Biochemist: The target is a C-type lysozyme inhibitor domain-containing protein from an unclassified Rhizobium, or possibly one domain of it. The binder is a 63-residue minibinder.

The target sequence is: MKCIATAISLTLSSLMALPALAENGTVPLQSKDKIERKRVSYDCGAAGRLAVVYVNADPNFLAIVPLPSQPQPTIFVSVLSGSGARYAAGKYVWWTKGPSANLYDTTAGDSAAPTLTCTEVK

The starting binder is: SQRLEIDFPFPPDQEAYAREYLEESSRNLRENLAGRLESLRSEARRDPRSGRISVTFFLVLRN

In silico complex, binder last:
């Protein structure tokens, strides 16, 4: 099983084809749980557009977030949240509520403005 | 348990950065998944044809 998570299915037709999987894998375990990926595009204003991949491996949830000035996306892991969904990676928290998503730097203090303020693009 | 494989490509001239990315990402994954993580293996491999570097994370997560 190759999780080649290059964020690019440039070919939208890839979404229509359930691949006849050429199984080769380092994944020896048969899990009855399905792993789902959802790509969401965000408008982050001056920071431009971000394409985030959410990985649902219930009960485990990841967000693969391309932070500005980083050549590769950062892997965020879901954490407990009373409101919306929060994902953590080092000092950063990616916090989503409906179509809104913000990036916070936890070293910037509790009342600091988000580092990124984003809205889902449909 | 669930198995995830996540792969990230790097240009041939970014080996030091790719290894730093591997270490930082591995640390963040272990810290934030904590008891949900059964195993994590990560590797940086250079493709002998293109010279490009792949950083791959192999995760086994508890249900």
């Amino acid at each position: 099983m190759k999780c080649i998570a290059t964020a690019i299915s440039l070919t939208l037709s890839s979404l229509m084809a359930l691949p006849a999987l050429a199984e080769n894998g380092t994944v020896p375990l048969q899990s009855k749980d399905k792993i789902e990926r959802k790509r969401v595009s965000y408008d982050c204003g001056a920071a431009g557009r971000l394409a985030v991949v959410y990985v649902n491996a219930d009960p485990n949830f990841l967000a693969i977030v391309p932070l500005p000035s980083q050549p590769q996306p950062t892997i965020f892991v879901s954490v407990l949240s009373g409101s919306g969904a929060r994902y953590a990676a080092g000092k950063y928290v990616w916090w989503t509520k409906g179509p809104s998503a913000n990036l916070y730097d936890t070293t910037a203090g509790d009342s600091a403005a988000p580092t990124l303020t984003c809205t889902e693009v449909k | 348990s669930q198995r995830l494989e996540i792969d990230f490509p790097f240009p041939p001239d970014q080996e030091a950065y790719a290894r730093e990315y591997l270490e930082e990402s591995s640390r963040n994954l272990r810290e934030n998944l904590a008891g949900r993580l059964e195993s994590l293996r990560s590797e940086a491999r250079r493709d002998p044809r293109s010279g490009r570097i792949s950083v791959t994370f192999f995760l086994v997560l508890r249900n």

Where do they meet?

Structural biologist: On a set of target strands and their adjoining loops, where hydrophobic side chains lie among exposed backbone groups. The binder mainly uses its first strand and first helix. Nothing here comes from measurement; every structure and outcome is computed. Each variant is made from, and compared with, the best design so far, the incumbent.

Biochemist: Tell me if F8L compromises binding.

Structural biologist: Yes, predicted binding is weaker. F8, on the binder's first strand, lies against target I64, Q72, P73 and I75. Leucine keeps only P73, and the pose shifts. A broad aromatic ring probably covers this surface better than a smaller, branched side chain, so F8 stays.

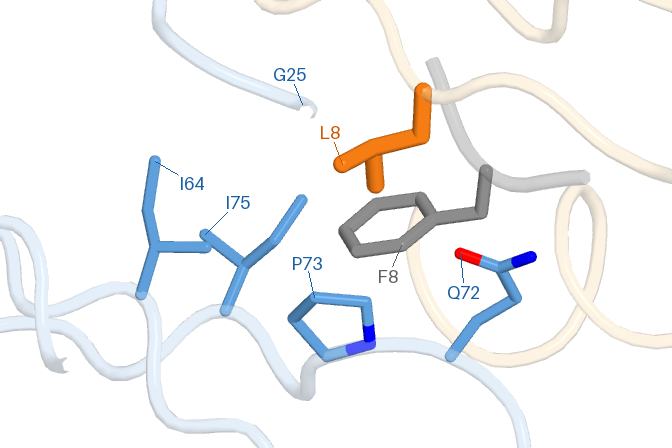
F8L, with the old side chain gray, the new one orange, and target G25, I64, Q72, P73 and I75 blue. Here and below, any dashes link polar atoms that lie close in one sampled model; the text goes by what most predictions agree on, which may be fewer bonds.

Biochemist: How does F10L change affinity for the target?

Structural biologist: It lowers predicted affinity sharply. Both side chains touch target Q72 from the first strand, but the binder moves and its neighbouring P9 loses a backbone hydrogen bond to Q72. The ring may help hold that backbone in position.

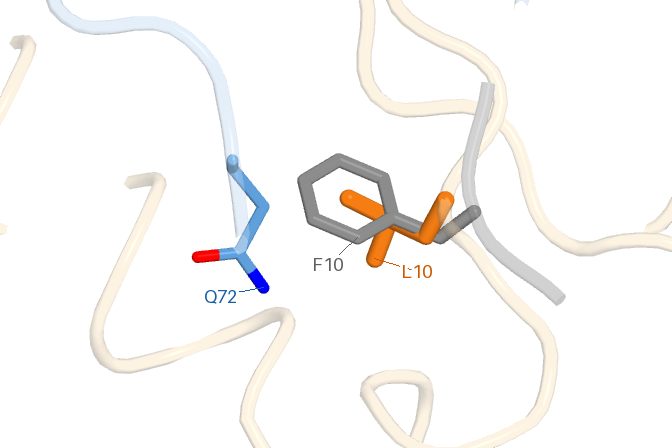
F10L beside target Q72, with the old binder laid onto the new pose.

Biochemist: Is L29M a neutral change as far as binding goes?

Structural biologist: No, it's predicted to be very detrimental. Either residue reaches target I75 from the first helix. The pose shifts, even bringing binder E5 against target P28 and binder F8 against target G25, so the contacts don't explain the loss.

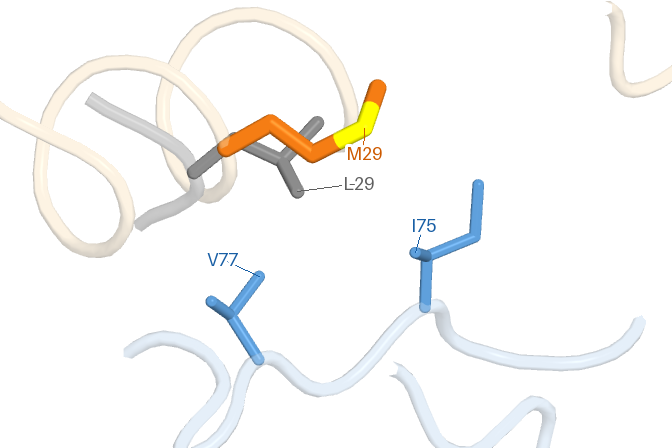
L29M near target I75 and V77.

Biochemist: Could you help me understand the effect of F10S on recognition of the target?

Structural biologist: Predicted recognition suffers badly. F10 rests on target Q72, whereas the serine variant can't be placed reliably at all. Together with the leucine result, that suggests this position needs a large, perhaps aromatic, side chain.

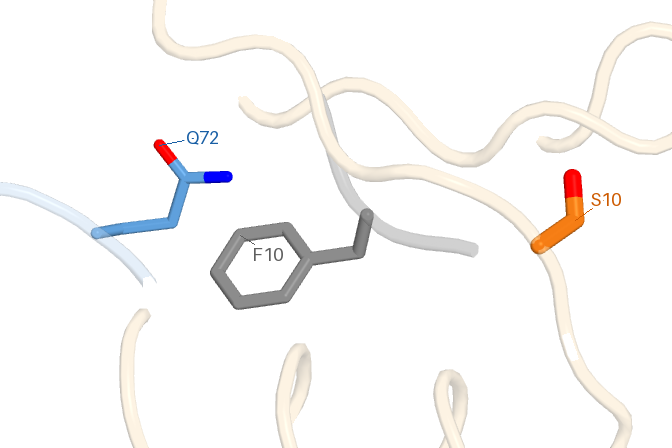
F10S beside target Q72, with the variant laid onto the earlier design's pose.

Biochemist: Tell me whether L33Y compromises binding.

Structural biologist: Yes, severely, in the prediction. L33 on the binder's helix meets target V77, a natural hydrophobic pairing. With tyrosine, no trustworthy arrangement emerges. Its larger ring may not fit there, though that is only an inference.

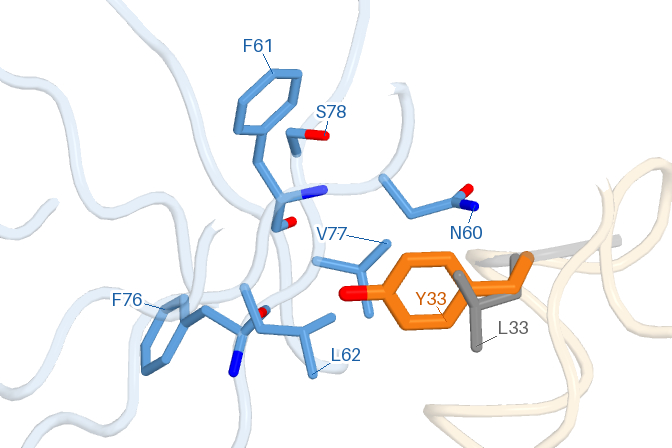
L33Y laid onto the earlier design's pose, near target N60, L62, V77 and S78.

Biochemist: How does R3Q change affinity?

Structural biologist: Computed affinity is about the same, so the starting design remains the incumbent. R3, on the first strand, touches target P28 and L29. Glutamine keeps only target L29 as the pose shifts, suggesting that neither the positive charge nor the P28 contact contributes much.

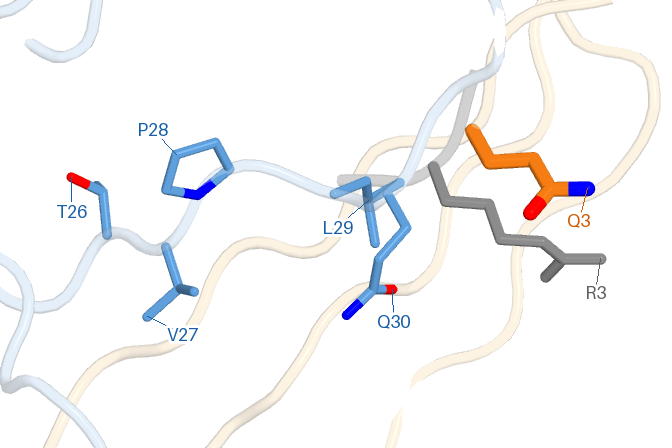
R3Q alongside target T26, V27, P28, L29 and Q30.

Biochemist: Is N32H neutral for binding?

Structural biologist: No, it's predicted to be beneficial, and this variant becomes the incumbent. N32 on the helix contacts target V77 and A88. Histidine keeps both, reaches target A89 and hydrogen-bonds to the backbone of target G90. In the adjusted pose, binder N28 also meets A89. The imidazole ring plausibly suits this spot by offering both a flat packing surface and a polar nitrogen.

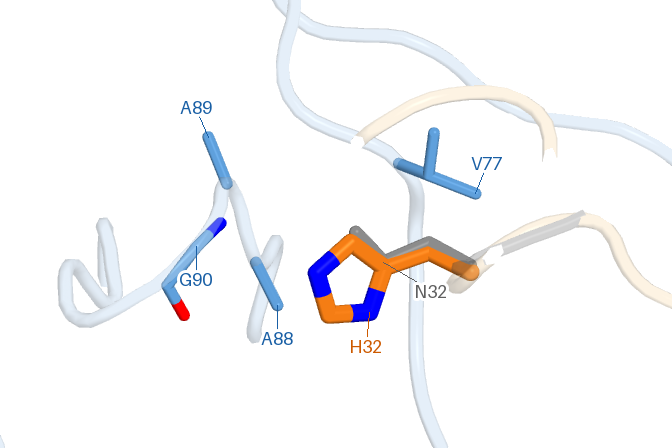
N32H near target V77, A88, A89 and G90, with the old binder laid onto the new pose.

Biochemist: I wonder what P48K does to recognition.

Structural biologist: Modelled recognition looks essentially the same, and the mutation isn't kept. Neither proline nor lysine makes lasting contact with the target from this binder loop. The pose moves and binder Q2 picks up target D33, to no evident advantage.

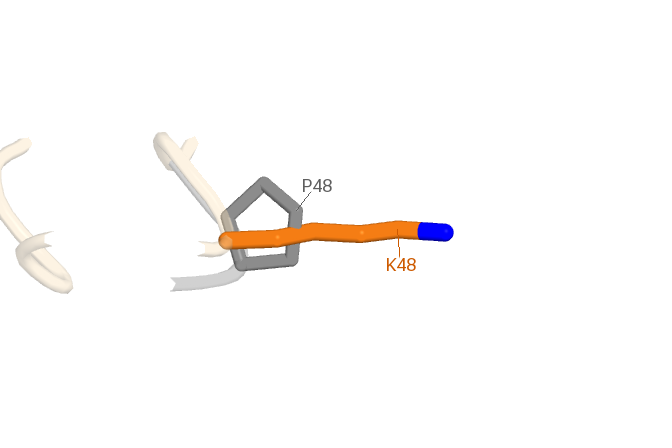
P48K, with the old binder laid onto the new pose and no target residue close enough to draw.

Biochemist: Tell me if Q2E compromises binding.

Structural biologist: Yes, predicted binding is far weaker. Q2, on the first strand, sits against target A57 and hydrogen-bonds to target N60 and the backbone of A57 and D58. Glutamate trades all that for packing and a salt bridge with target K34, in a shifted pose. Unlike an amide, a carboxylate cannot donate hydrogen bonds, which may be why it leaves the site.

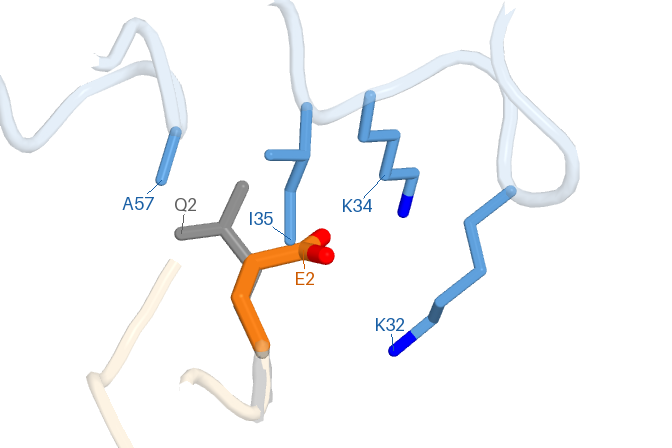
Q2E near target K32, K34, I35 and A57, with the old binder laid onto the new pose.

Biochemist: What does R3Y do to affinity?

Structural biologist: It's expected to leave it roughly unchanged, so R3 stays. In this incumbent the arginine only grazes target I35, and tyrosine does likewise despite some movement of the binder. This position seems peripheral to the interface.

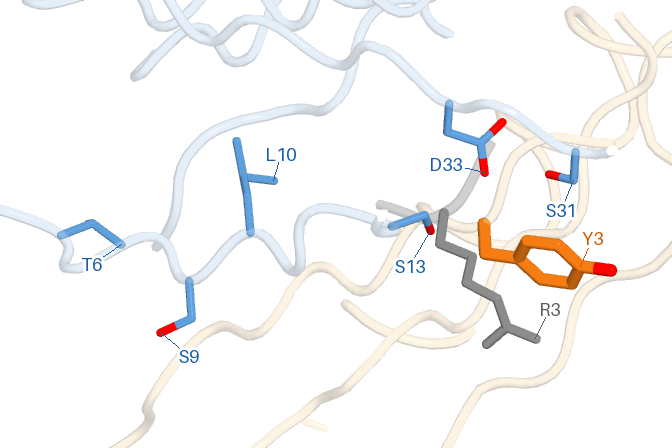
R3Y with target T6, S9, L10, S13, S31 and D33.

Biochemist: Is I6L a neutral change?

Structural biologist: No, it improves predicted binding and joins N32H in the incumbent. I6, on the first strand, touches target I64, while leucine touches target I75 instead. The binder resettles, and its L4 gains target L62. The two isomers are similarly hydrophobic, so the benefit probably comes from shape, with leucine branching farther from the backbone.

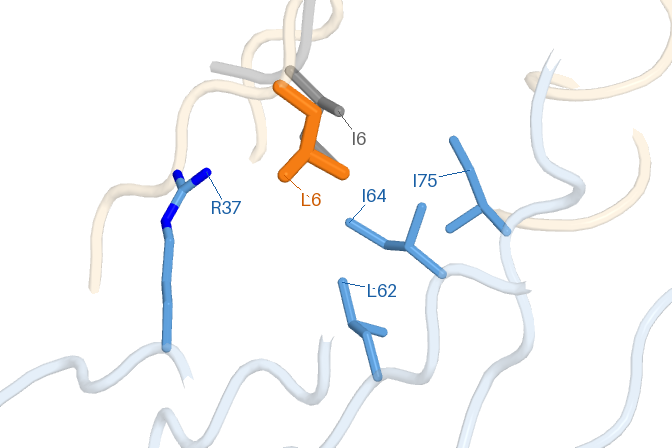
I6L among target R37, L62, I64 and I75.

Biochemist: Help me understand how Y17A affects recognition.

Structural biologist: Predicted recognition improves, and Y17A is carried forward too. Y17 on the helix lies against target P71, whereas alanine has no persistent target contact. As the pose shifts, binder F10 takes up P71 and binder L4 lets go of target L62. Removing the bulky tyrosine may let F10 settle more fully against that target loop.

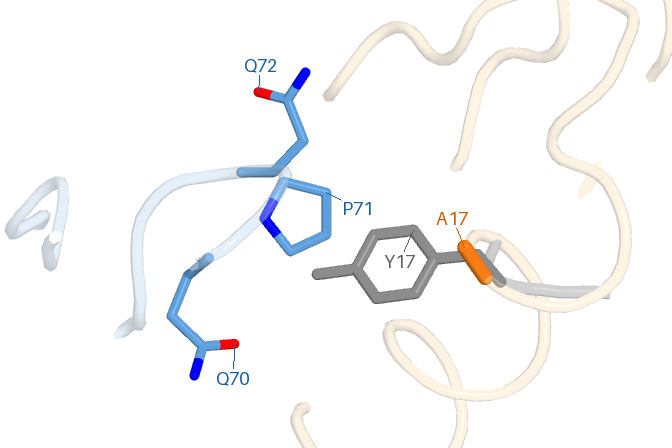
Y17A near target Q70, P71 and Q72.

Biochemist: Does L6P compromise binding?

Structural biologist: Yes, the predicted loss is large. L6 contacts target I75, but proline holds no stable contact, and the binder adopts a different pose. Proline lacks a backbone amide hydrogen and restricts backbone angles, so it probably distorts the strand that presents much of the interface.

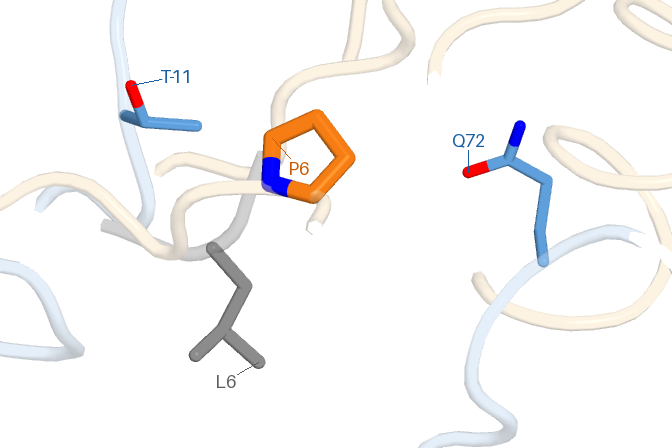
L6P with target T11 and Q72, the old binder laid onto the new pose.

Biochemist: How does F8L change affinity in the present incumbent?

Structural biologist: It greatly lowers computed affinity. Again leucine keeps target P73 and gives up I64, Q72 and I75. The accompanying shift also takes binder F10 off target P71. Binder L4 regains target L62, but that evidently doesn't compensate.

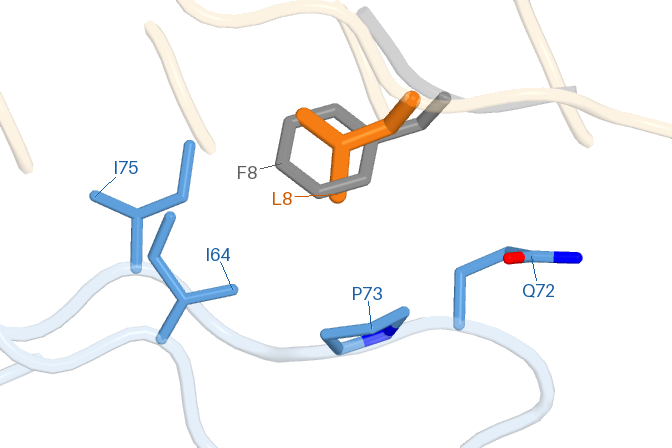
F8L near target I64, Q72, P73 and I75.

Biochemist: Is F8Y neutral as far as binding goes?

Structural biologist: Yes, it's about neutral in the prediction, and F8 stays. Tyrosine retains target Q72 and P73 but loses I64 and I75. So losing those isoleucines is unlikely to explain the leucine results by itself. An aromatic ring against Q72 and P73 seems to matter more.

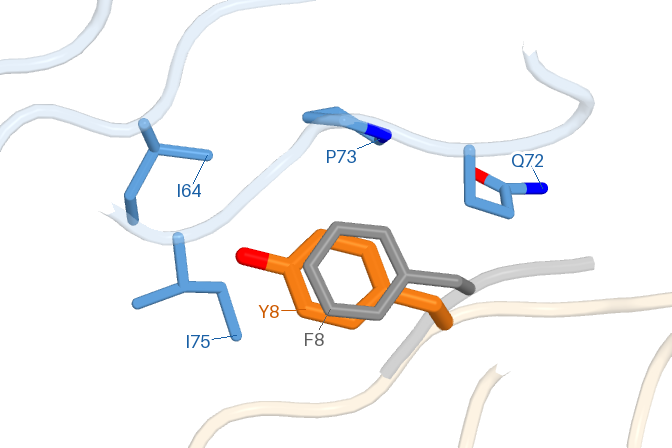
F8Y near target I64, Q72, P73 and I75.

Biochemist: I wonder how the reversion H32N affects recognition.

Structural biologist: Modelled recognition suffers, so histidine is retained. Asparagine still meets target V77 and A88, but loses A89 and the hydrogen bond to the G90 backbone. The pose shifts, and binder N28 loses the bond that it also makes to G90 in the incumbent. That supports the idea that histidine secures this edge of the site.

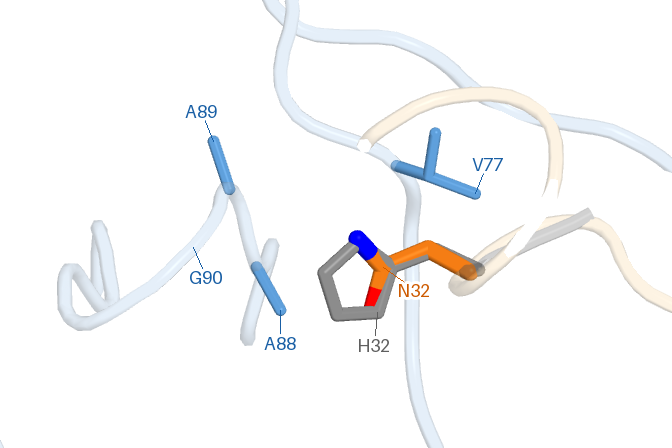
H32N beside target V77, A88, A89 and G90.

Biochemist: Tell me if Q2N compromises binding.

Structural biologist: No, predicted binding is essentially intact, and the incumbent stands. Asparagine preserves the hydrogen bonds to the backbone of target A57 and D58, while giving up the A57 packing and the bond to target N60. Set beside glutamate, this suggests that a neutral amide bonding to the backbone is the important feature.

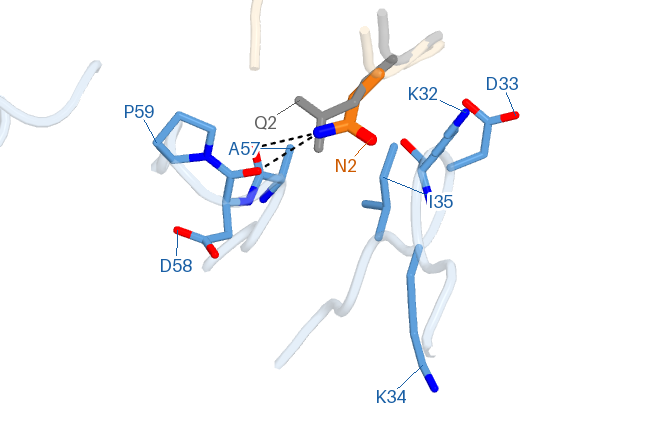
Q2N near target K34, I35, A57, D58 and P59.

Biochemist: How does L4I change affinity?

Structural biologist: Expected affinity hardly changes, so L4 stays. From the first strand, leucine contacts target I35 and V55. Isoleucine keeps only V55 as the binder shifts. Either hydrophobic shape appears adequate here.

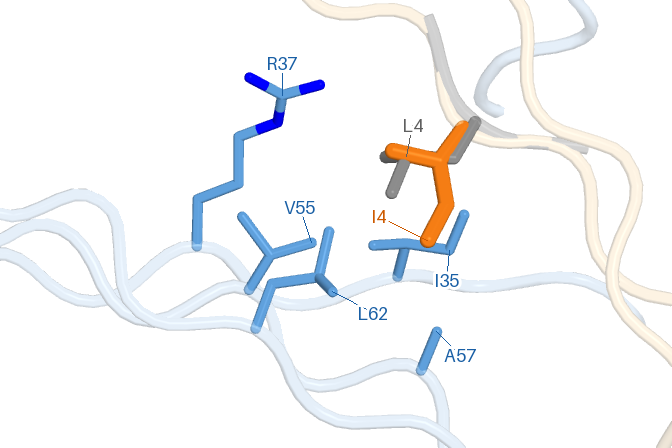
L4I near target I35, R37, V55, A57 and L62, with the old binder laid onto the new pose.

Biochemist: Which design comes out best overall?

Structural biologist: The one carrying I6L/Y17A/N32H. It is predicted to bind far better than the starting design, and its interface is modelled with confidence.

Its sequence is: SQRLELDFPFPPDQEAAAREYLEESSRNLREHLAGRLESLRSEARRDPRSGRISVTFFLVLRN

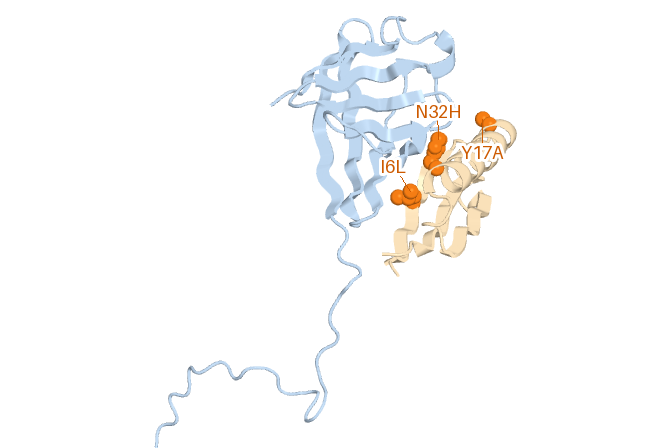
The whole final complex, with the target pale blue, the binder pale orange, and the I6L/Y17A/N32H side chains as orange spheres.

Biochemist: So what does this target want from a binder?

Structural biologist: The predictions favour hydrophobic packing on its strands, flanked by hydrogen bonds to its backbone. Binder L6, L29 and F57 gather around target I75, and binder L33 covers target V77. Along the target loop from P71 to P73, the favoured binder residues are phenylalanine or tyrosine at 8 and phenylalanine at 10, with small alanine preferred over tyrosine at 17. Binder P9 and Y21 hydrogen-bond to that loop, although they, like F57, are untested by mutation.

For the polar contacts, the predictions favour a neutral amide at binder position 2, facing target A57 and D58, and histidine at 32, reaching target A89 and G90. Binder positions 3, 4 and 48 tolerate the substitutions tried.

They argue against glutamate at binder position 2, proline at 6, losing the ring at 8 or 10, methionine at 29 and tyrosine at 33.